Mutating a minibinder against a Deinococcus response regulator

The target was a response regulator from Deinococcus, possibly a single domain of the protein. The site was a helical surface with acidic and hydrophobic side chains, bordered by loops.

Target sequence: MSPATGTQTQIQTQPHHVLLVDDSHGDAFLMESCIELAGVSLQLSVALDGVEALEFLARERQEGRQPELMLLDLNMPRMNGFEVLESLRNTQDYQDLWVVVLTTSNTQIDRARARALGTDIFITKPFGLAETTQLLRKIEAALQGQLPWAELQTPPA

Starting minibinder, 63 residues: QPRFPIPDVQSPEELIVLLRYFFPDSDSMRRLVDEMEEGIDSGENSPTFRVLKDRLRIWLDRQ

Predicted structure:
């Protein structure tokens, strides 16, 4: 007999849902691997370009399962990360979605353009497993409200 | 019984070859594989090797 006929709410730590938008299968594979290595409570969905990302967001919104965070690469074919940012700015549908740029770029122009499109956090992709796992721990802490998002910002070159 | 080729990696050297083969366009993967090649030890039991091996099998199964 189940001990909970009145439905005891057990606080279940659900993984935080993160959407990675990046056209690189290798980068996505590394991110998934580093989530496991770091032991962080993140669930990763992957979109391989901006079109796929926006379709994913629309579908998940319709079903009430929006991700909490988008990690957005800027350099993608078909629909790049700046075009994704423009699309997000043209609607009120994703006000609760954190959008963080995670890209190989570290140019002042790309930073300024992303900020003009409403992105407050710009992260240059780390090199190496140790740096990636550390970033993922910081992302988890920020999603939990234990670290300010500004602490994730990569300083300008 | 003949053994079909399987993606079950037996060593770090095999893992490096497969990661280069399947992810040739990832700069991050290239950096990782180069670091593994430079620092490869006999750590078949290392958490990094085990996680990457298991994740690669999962990735291949999804293809």
């Amino acid at each position: 007999m189940s001990p909970a006929t009145g439905t005891q709410t057990q606080i279940q730590t659900q993984p935080h849902h993160v959407l990675l938008v990046d056209d690189s299968h290798g980068d996505a594979f590394l991110m998934e691997s580093c989530i496991e290595l770091a032991g962080v409570s993140l669930q990763l969905s992957v979109a391989l370009d901006g079109v796929e990302a926006l379709e994913f967001l629309a579908r998940e919104r319709q079903e009430g399962r929006q991700p909490e965070l988008m990690l957005l690469d800027l350099n993608m074919p078909r629909m790049n990360g700046f075009e994704v940012l423009e699309s997000l700015r043209n609607t009120q549908d994703y006000q609760d979605l954190w959008v963080v740029v995670l890209t190989t770029s570290n140019t002042q122009i790309d930073r300024a353009r992303a900020r003009a499109l409403g992105t407050d956090i710009f992260i240059t992709k780390p090199f190496g497993l140790a740096e990636t796992t550390q970033l993922l721990r910081k992302i988890e802490a920020a999603l939990q409200g234990q670290l300010p998002w500004a602490e994730l910002q990569t300083p300008p070159a | 019984q003949p053994r079909f080729p399987i993606p079950d990696v037996q060593s770090p050297e095999e893992l490096i070859v497969l990661l280069r083969y399947f992810f040739p366009d990832s700069d991050s993967m290239r950096r990782l594989v180069d670091e593994m090649e430079e620092g490869i030890d006999s750590g078949e039991n290392s958490p990094t090797f085990r996680v990457l091996k298991d994740r690669l099998r999962i990735w291949l199964d999804r293809q």

All structures and binding outcomes here were computed, and none was measured. Each trial mutated the parent sequence, meaning the best binder so far.

Trial 1. Given p.Leu19Arg and p.Phe23Trp, the model expected greatly diminished binding. Binder Leu19, in helix 1, and Phe23, in the following loop, had both packed against target Phe29, with Phe23 also meeting target His25 and Gly26. The variant had no reliable pose. Charge or extra bulk beside that ring may have been the cause.

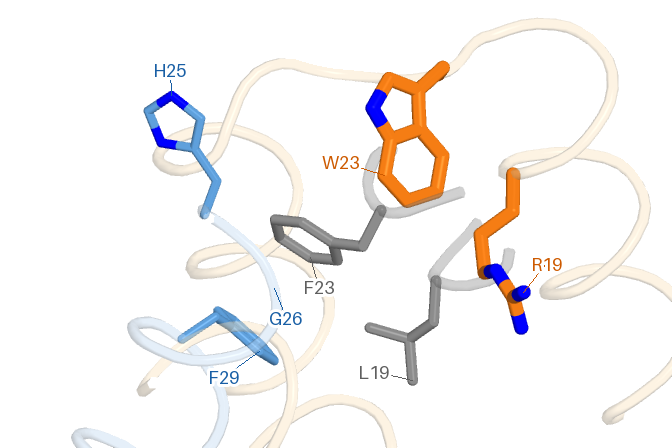
The p.Leu19Arg and p.Phe23Trp variant overlaid on the parent pose, with old side chains gray, new ones orange and target His25, Gly26 and Phe29 blue. In every panel, a dashed line is a polar contact in that particular model; the text follows the consensus of the predictions, so the two can differ.

Trial 2. Were the binder to take on p.Val51Ile and p.Leu52Ile, the predicted result would be a loss of binding. In helix 3, Ile51 kept valine's contacts with target Glu36 and Leu37 but lost Ser33, while Ile52 stayed on target Phe29. Binder Met29 shifted from target Leu30 to Gly26, suggesting that even similar hydrophobic shapes disturbed the fit.

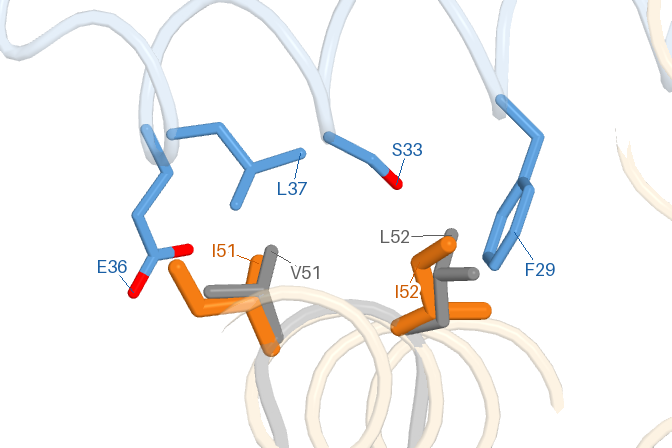
Mutations p.Val51Ile and p.Leu52Ile with target Phe29, Ser33, Glu36 and Leu37.

Trial 3. As far as predicted binding went, p.Thr48Ile with p.Arg55Gln was about neutral. In helix 3, Ile48 touched target Leu129 as threonine had. Uncharged Gln55 gave up the salt bridge to target Glu32 but still lay against Phe29 and Ser33, so that bridge seemed dispensable here. The parent was retained.

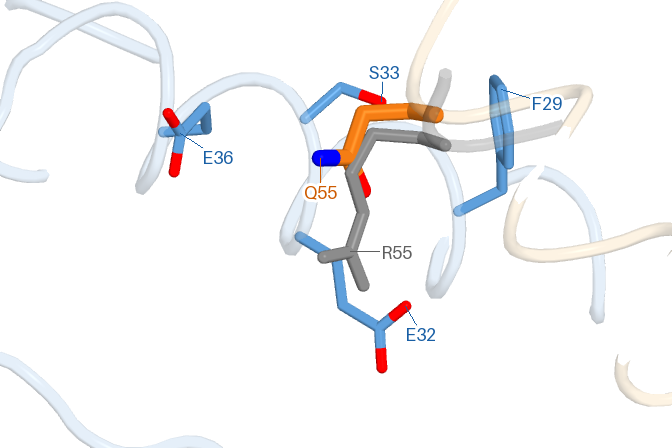
Mutation p.Arg55Gln with target Phe29, Glu32, Ser33 and Glu36.

Trial 4. Entry — p.Val51Tyr with p.Arg62Asn: a large predicted regression from the parent sequence. Tyr51 hydrogen-bonded to the backbone of target Ser33 and Leu37, but binder Leu19 and Leu56 came off target Phe29. Both salt bridges to target Glu32, from binder Arg55 and Arg62, disappeared. The bulky tyrosine may have displaced helix 3, though the shorter, uncharged Asn62 could also have been responsible.

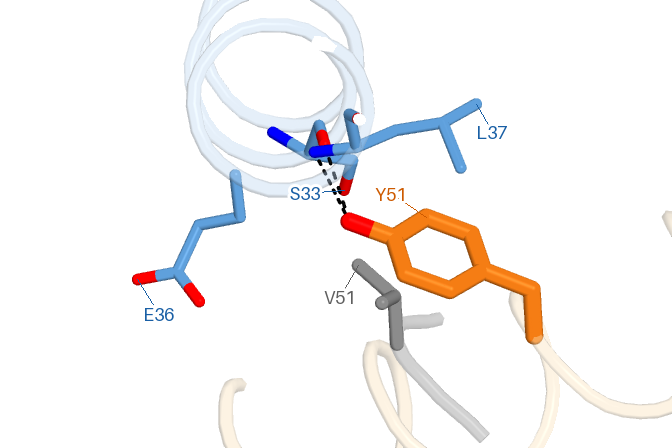
Mutation p.Val51Tyr with target Ser33, Glu36 and Leu37.

Trial 5. For the p.Ser26Tyr and p.Thr48Val variant, modelled binding strength shrank sharply. Binder Ser26, a loop residue, had hydrogen-bonded to target Asp27. Tyrosine lost that bond and lay over target Ser24, His25 and Gly26. Val48 added contact with target Leu37, but binder Asp54 came close to target Glu36, a potentially repulsive pairing.

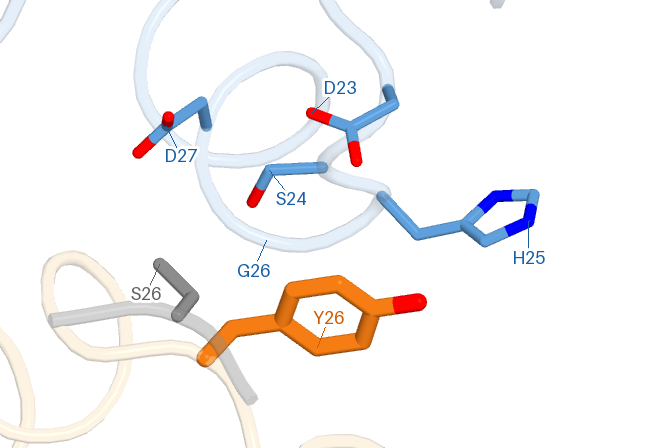
Mutation p.Ser26Tyr with the target stretch from Asp23 to Asp27.

Trial 6. Given p.Leu32Phe and p.Leu56Thr, the model expected diminished binding. Phe32, in helix 2, reached target Leu30 as well as the original partner, Leu129. In helix 3, the smaller Thr56 only grazed target Phe29, where leucine had packed. Lost cover on that ring plausibly outweighed the added contact.

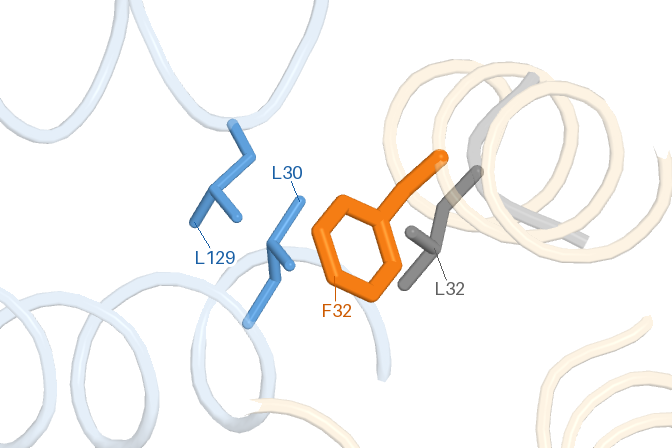
Mutation p.Leu32Phe with target Leu30 and Leu129.

Trial 7. With p.Leu19Thr and p.Ser28Lys, the predicted result was a heavy loss of binding. Binder Ser28, in helix 2, had only brushed target Asp27 and Leu30. The variant could not be placed with confidence, but a second polar replacement for Leu19 again suggested that target Phe29 needed a hydrophobic neighbour there.

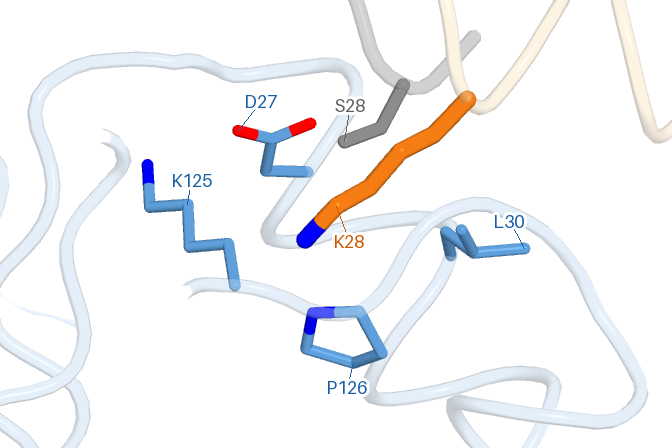
Mutation p.Ser28Lys with target Asp27, Leu30, Lys125 and Pro126.

Trial 8. In terms of predicted binding, p.Arg31Ser with p.Leu56Tyr was detrimental. Ser31, in helix 2, still touched target Phe127, and Tyr56 still touched target Phe29. However, binder Trp59 left target His25, and binder Glu35 approached target Glu131. Removing a positive charge near those two acids may have hurt.

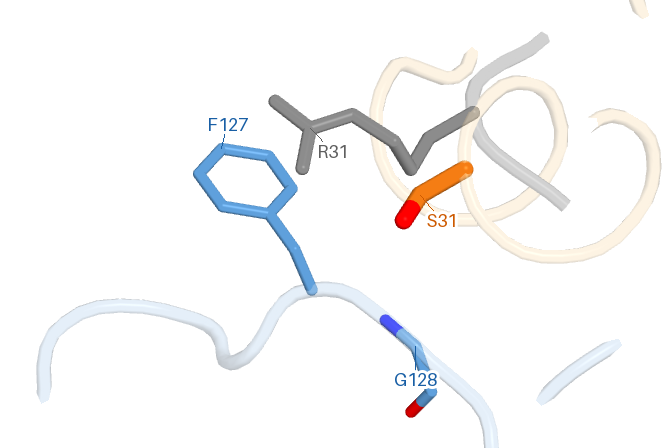
Mutation p.Arg31Ser with target Phe127 and Gly128.

Trial 9. Entry — p.Leu52Val with p.Arg55Gln: a steep predicted regression, with no trustworthy pose. Both original side chains had rested on target Phe29, and Arg55 had also paired with target Glu32. Since Gln55 had been tolerated alongside Ile48, shortening Leu52 as well may have removed too much support.

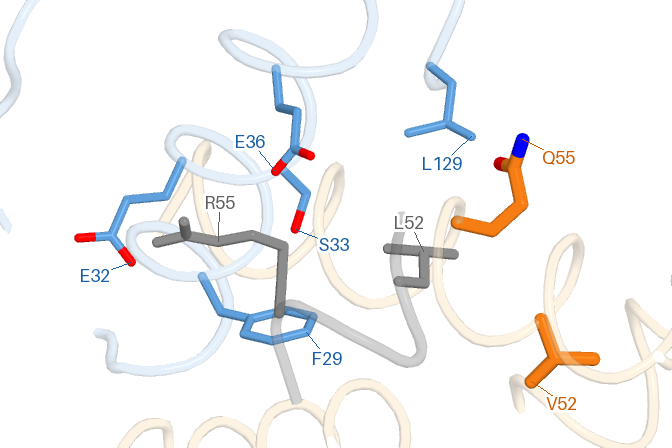
The p.Leu52Val and p.Arg55Gln variant overlaid on the parent pose, with target Phe29, Glu32, Ser33, Glu36 and Leu129.

Trial 10. For the p.Phe23Ile and p.Val51Ile variant, computed binding strength fell greatly. No dependable pose emerged. Ile51 had still docked in trial 2, which cast suspicion on losing the flat ring of binder Phe23 from target His25, Gly26 and Phe29.

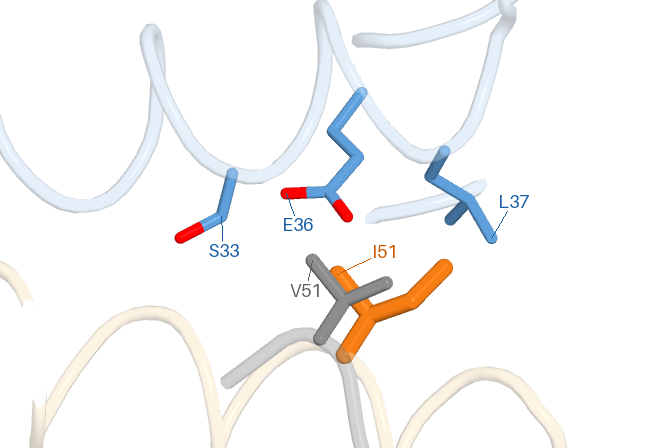
Mutation p.Val51Ile with target Ser33, Glu36 and Leu37.

Trial 11. Given p.Ser28Asn and p.Asp54Arg, the model expected improved binding. Where serine had made little contact, Asn28 packed against target Leu30 and Phe127 and hydrogen-bonded to the backbone of Pro126 and Gly128. An amide suits such exposed loop backbone because it can both donate and accept hydrogen bonds. In helix 3, Asp54 had lacked a steady partner, whereas Arg54 formed a salt bridge with target Glu36. Either or both could have produced the gain, and the variant became the parent sequence.

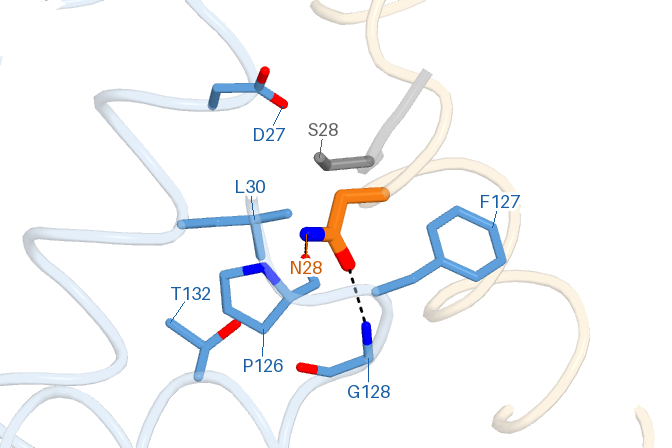
Mutation p.Ser28Asn with target Asp27, Leu30, Pro126, Phe127, Gly128 and Thr132.

Trial 12. Were the new parent to take on p.Phe23Gln and p.Arg62His, the predicted result would be a severe loss of binding. The pose became uncertain. The mutations removed an aromatic partner of target Phe29 and the arginine paired with target Glu32, so either could have mattered.

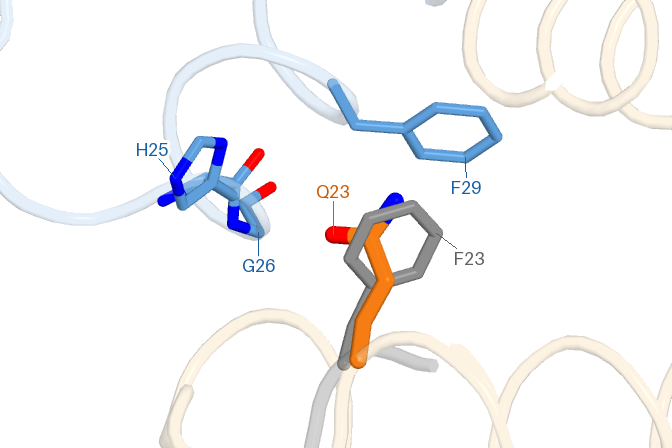
Mutation p.Phe23Gln with target His25, Gly26 and Phe29.

Trial 13. For predicted binding, p.Pro2Met with p.Arg31Lys was beneficial. Binder position 2, in a loop, had no steady target contact before or after. Arg31 had simply leaned on target Phe127, whereas Lys31 also hydrogen-bonded to its backbone and touched Gly128. Binder Met29 gained contact with target Gly26. Lysine, which kept the charge on a slimmer side chain, was the likelier contributor, though it was not tested alone. Both mutations joined the parent sequence.

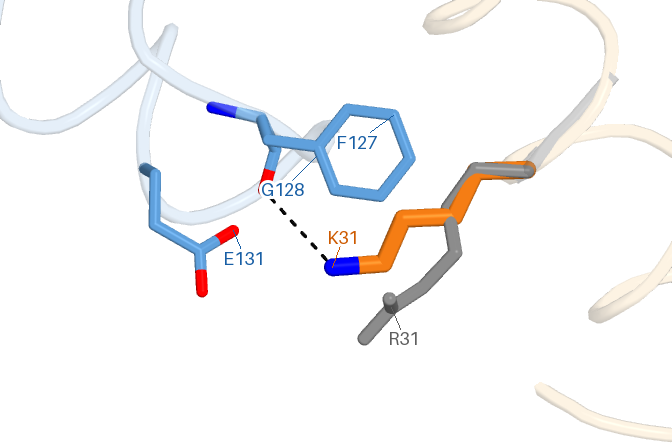
Mutation p.Arg31Lys with target Phe127, Gly128 and Glu131.

Trial 14. Entry — p.Leu32Met with p.Trp59Phe: a large predicted regression from the parent sequence. Met32 packed on target Leu30 and Leu129, which leucine now only skimmed. Phe59, in helix 3, kept tryptophan's partners, target His25 and Phe29, while binder Val51 lost target Ser33. These contacts did not explain so large a drop.

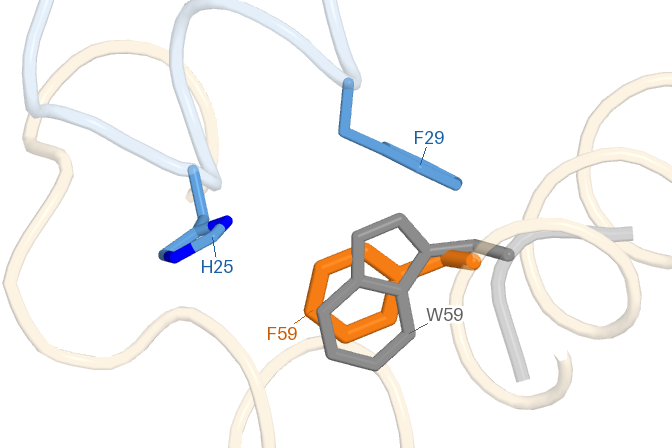
Mutation p.Trp59Phe with target His25 and Phe29.

Trial 15. For the p.Leu52Val and p.Arg55Gln variant, predicted binding strength held roughly steady. Val52 stayed on target Phe29. Gln55 traded salt bridges with target Glu32 and Glu36 for packing on the former and a hydrogen bond to the latter. The same pair had lost its pose in trial 9, so the contacts gained since then may have compensated. The parent was kept.

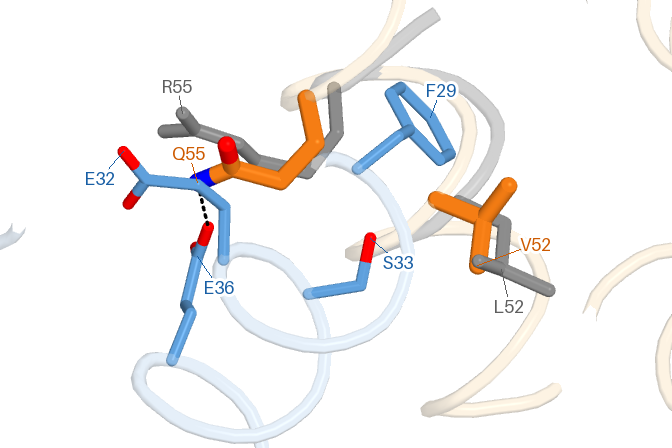
Mutations p.Leu52Val and p.Arg55Gln with target Phe29, Glu32, Ser33 and Glu36.

Trial 16. Given p.Ser26Thr and p.Arg55His, the model expected much weaker binding. Thr26 lost the hydrogen bond to target Asp27. His55 made much the same contacts as the tolerated Gln55, but binder Met29 left target Leu30 and binder Trp59 left target Phe29. The extra methyl at 26 or the rigid ring at 55 may have unseated the binder.

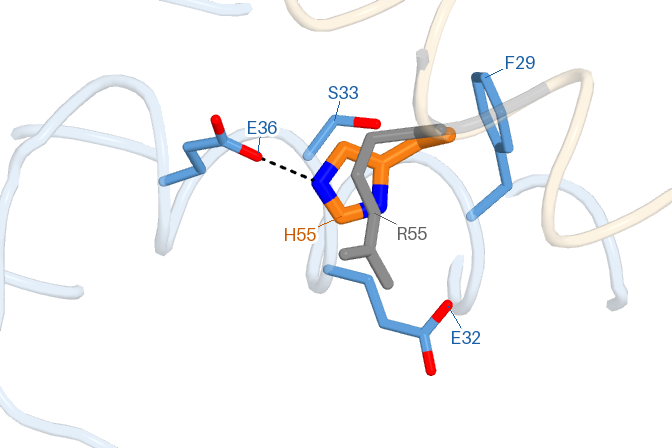
Mutation p.Arg55His with target Phe29, Glu32, Ser33 and Glu36.

Trial 17. With p.Leu52Ile and p.Leu56Asn, the predicted result was a major loss of binding. Both leucines had packed against target Phe29, and the variant had no convincing pose. Reshaping one and making the other polar probably spoiled the hydrophobic enclosure of that ring.

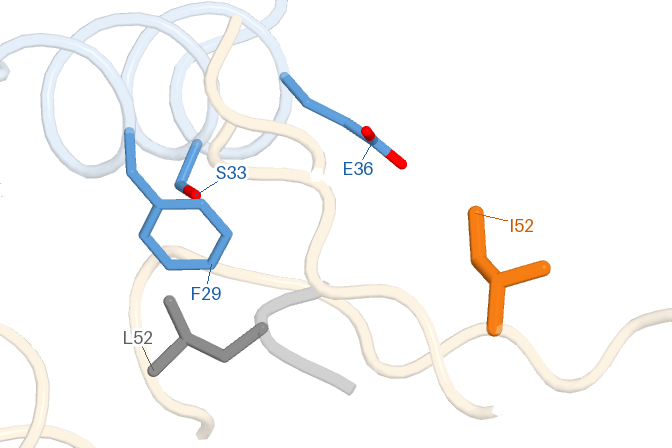
The p.Leu52Ile-containing variant overlaid on the parent pose, with target Phe29, Ser33 and Glu36.

The best design came from trial 13 and carried p.Pro2Met, p.Ser28Asn, p.Arg31Lys and p.Asp54Arg. It had a confidently modelled interface and was predicted to bind better than the start.

Final sequence: QMRFPIPDVQSPEELIVLLRYFFPDSDNMRKLVDEMEEGIDSGENSPTFRVLKRRLRIWLDRQ

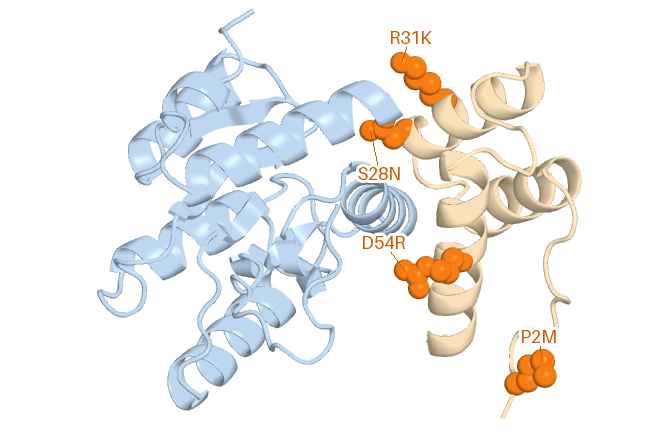
The final complex, with the target pale blue, the binder pale orange and the mutated side chains as orange spheres.

The predictions favored enclosing target Phe29 with binder Leu19, Phe23, Met29, Leu52, Leu56 and Trp59, together with the stem of Arg55. Every variant that replaced binder Leu19, Phe23, Leu56 or Trp59 fared worse, although mutations always came in pairs. Compact side chains were preferred at binder Val51, against the target helix, and at Ser26, which hydrogen-bonded to target Asp27.

Around that core, the predictions favored binder Asn28 and Lys31 bonding to the target backbone from Pro126 to Gly128, and arginines at 54, 55 and 62 facing target Glu32 and Glu36, with glutamine sometimes tolerated at 55. They argued against polar replacements for the hydrophobic residues around target Phe29, extra bulk at binder positions 26 and 51, and acidic side chains close to the target's glutamates.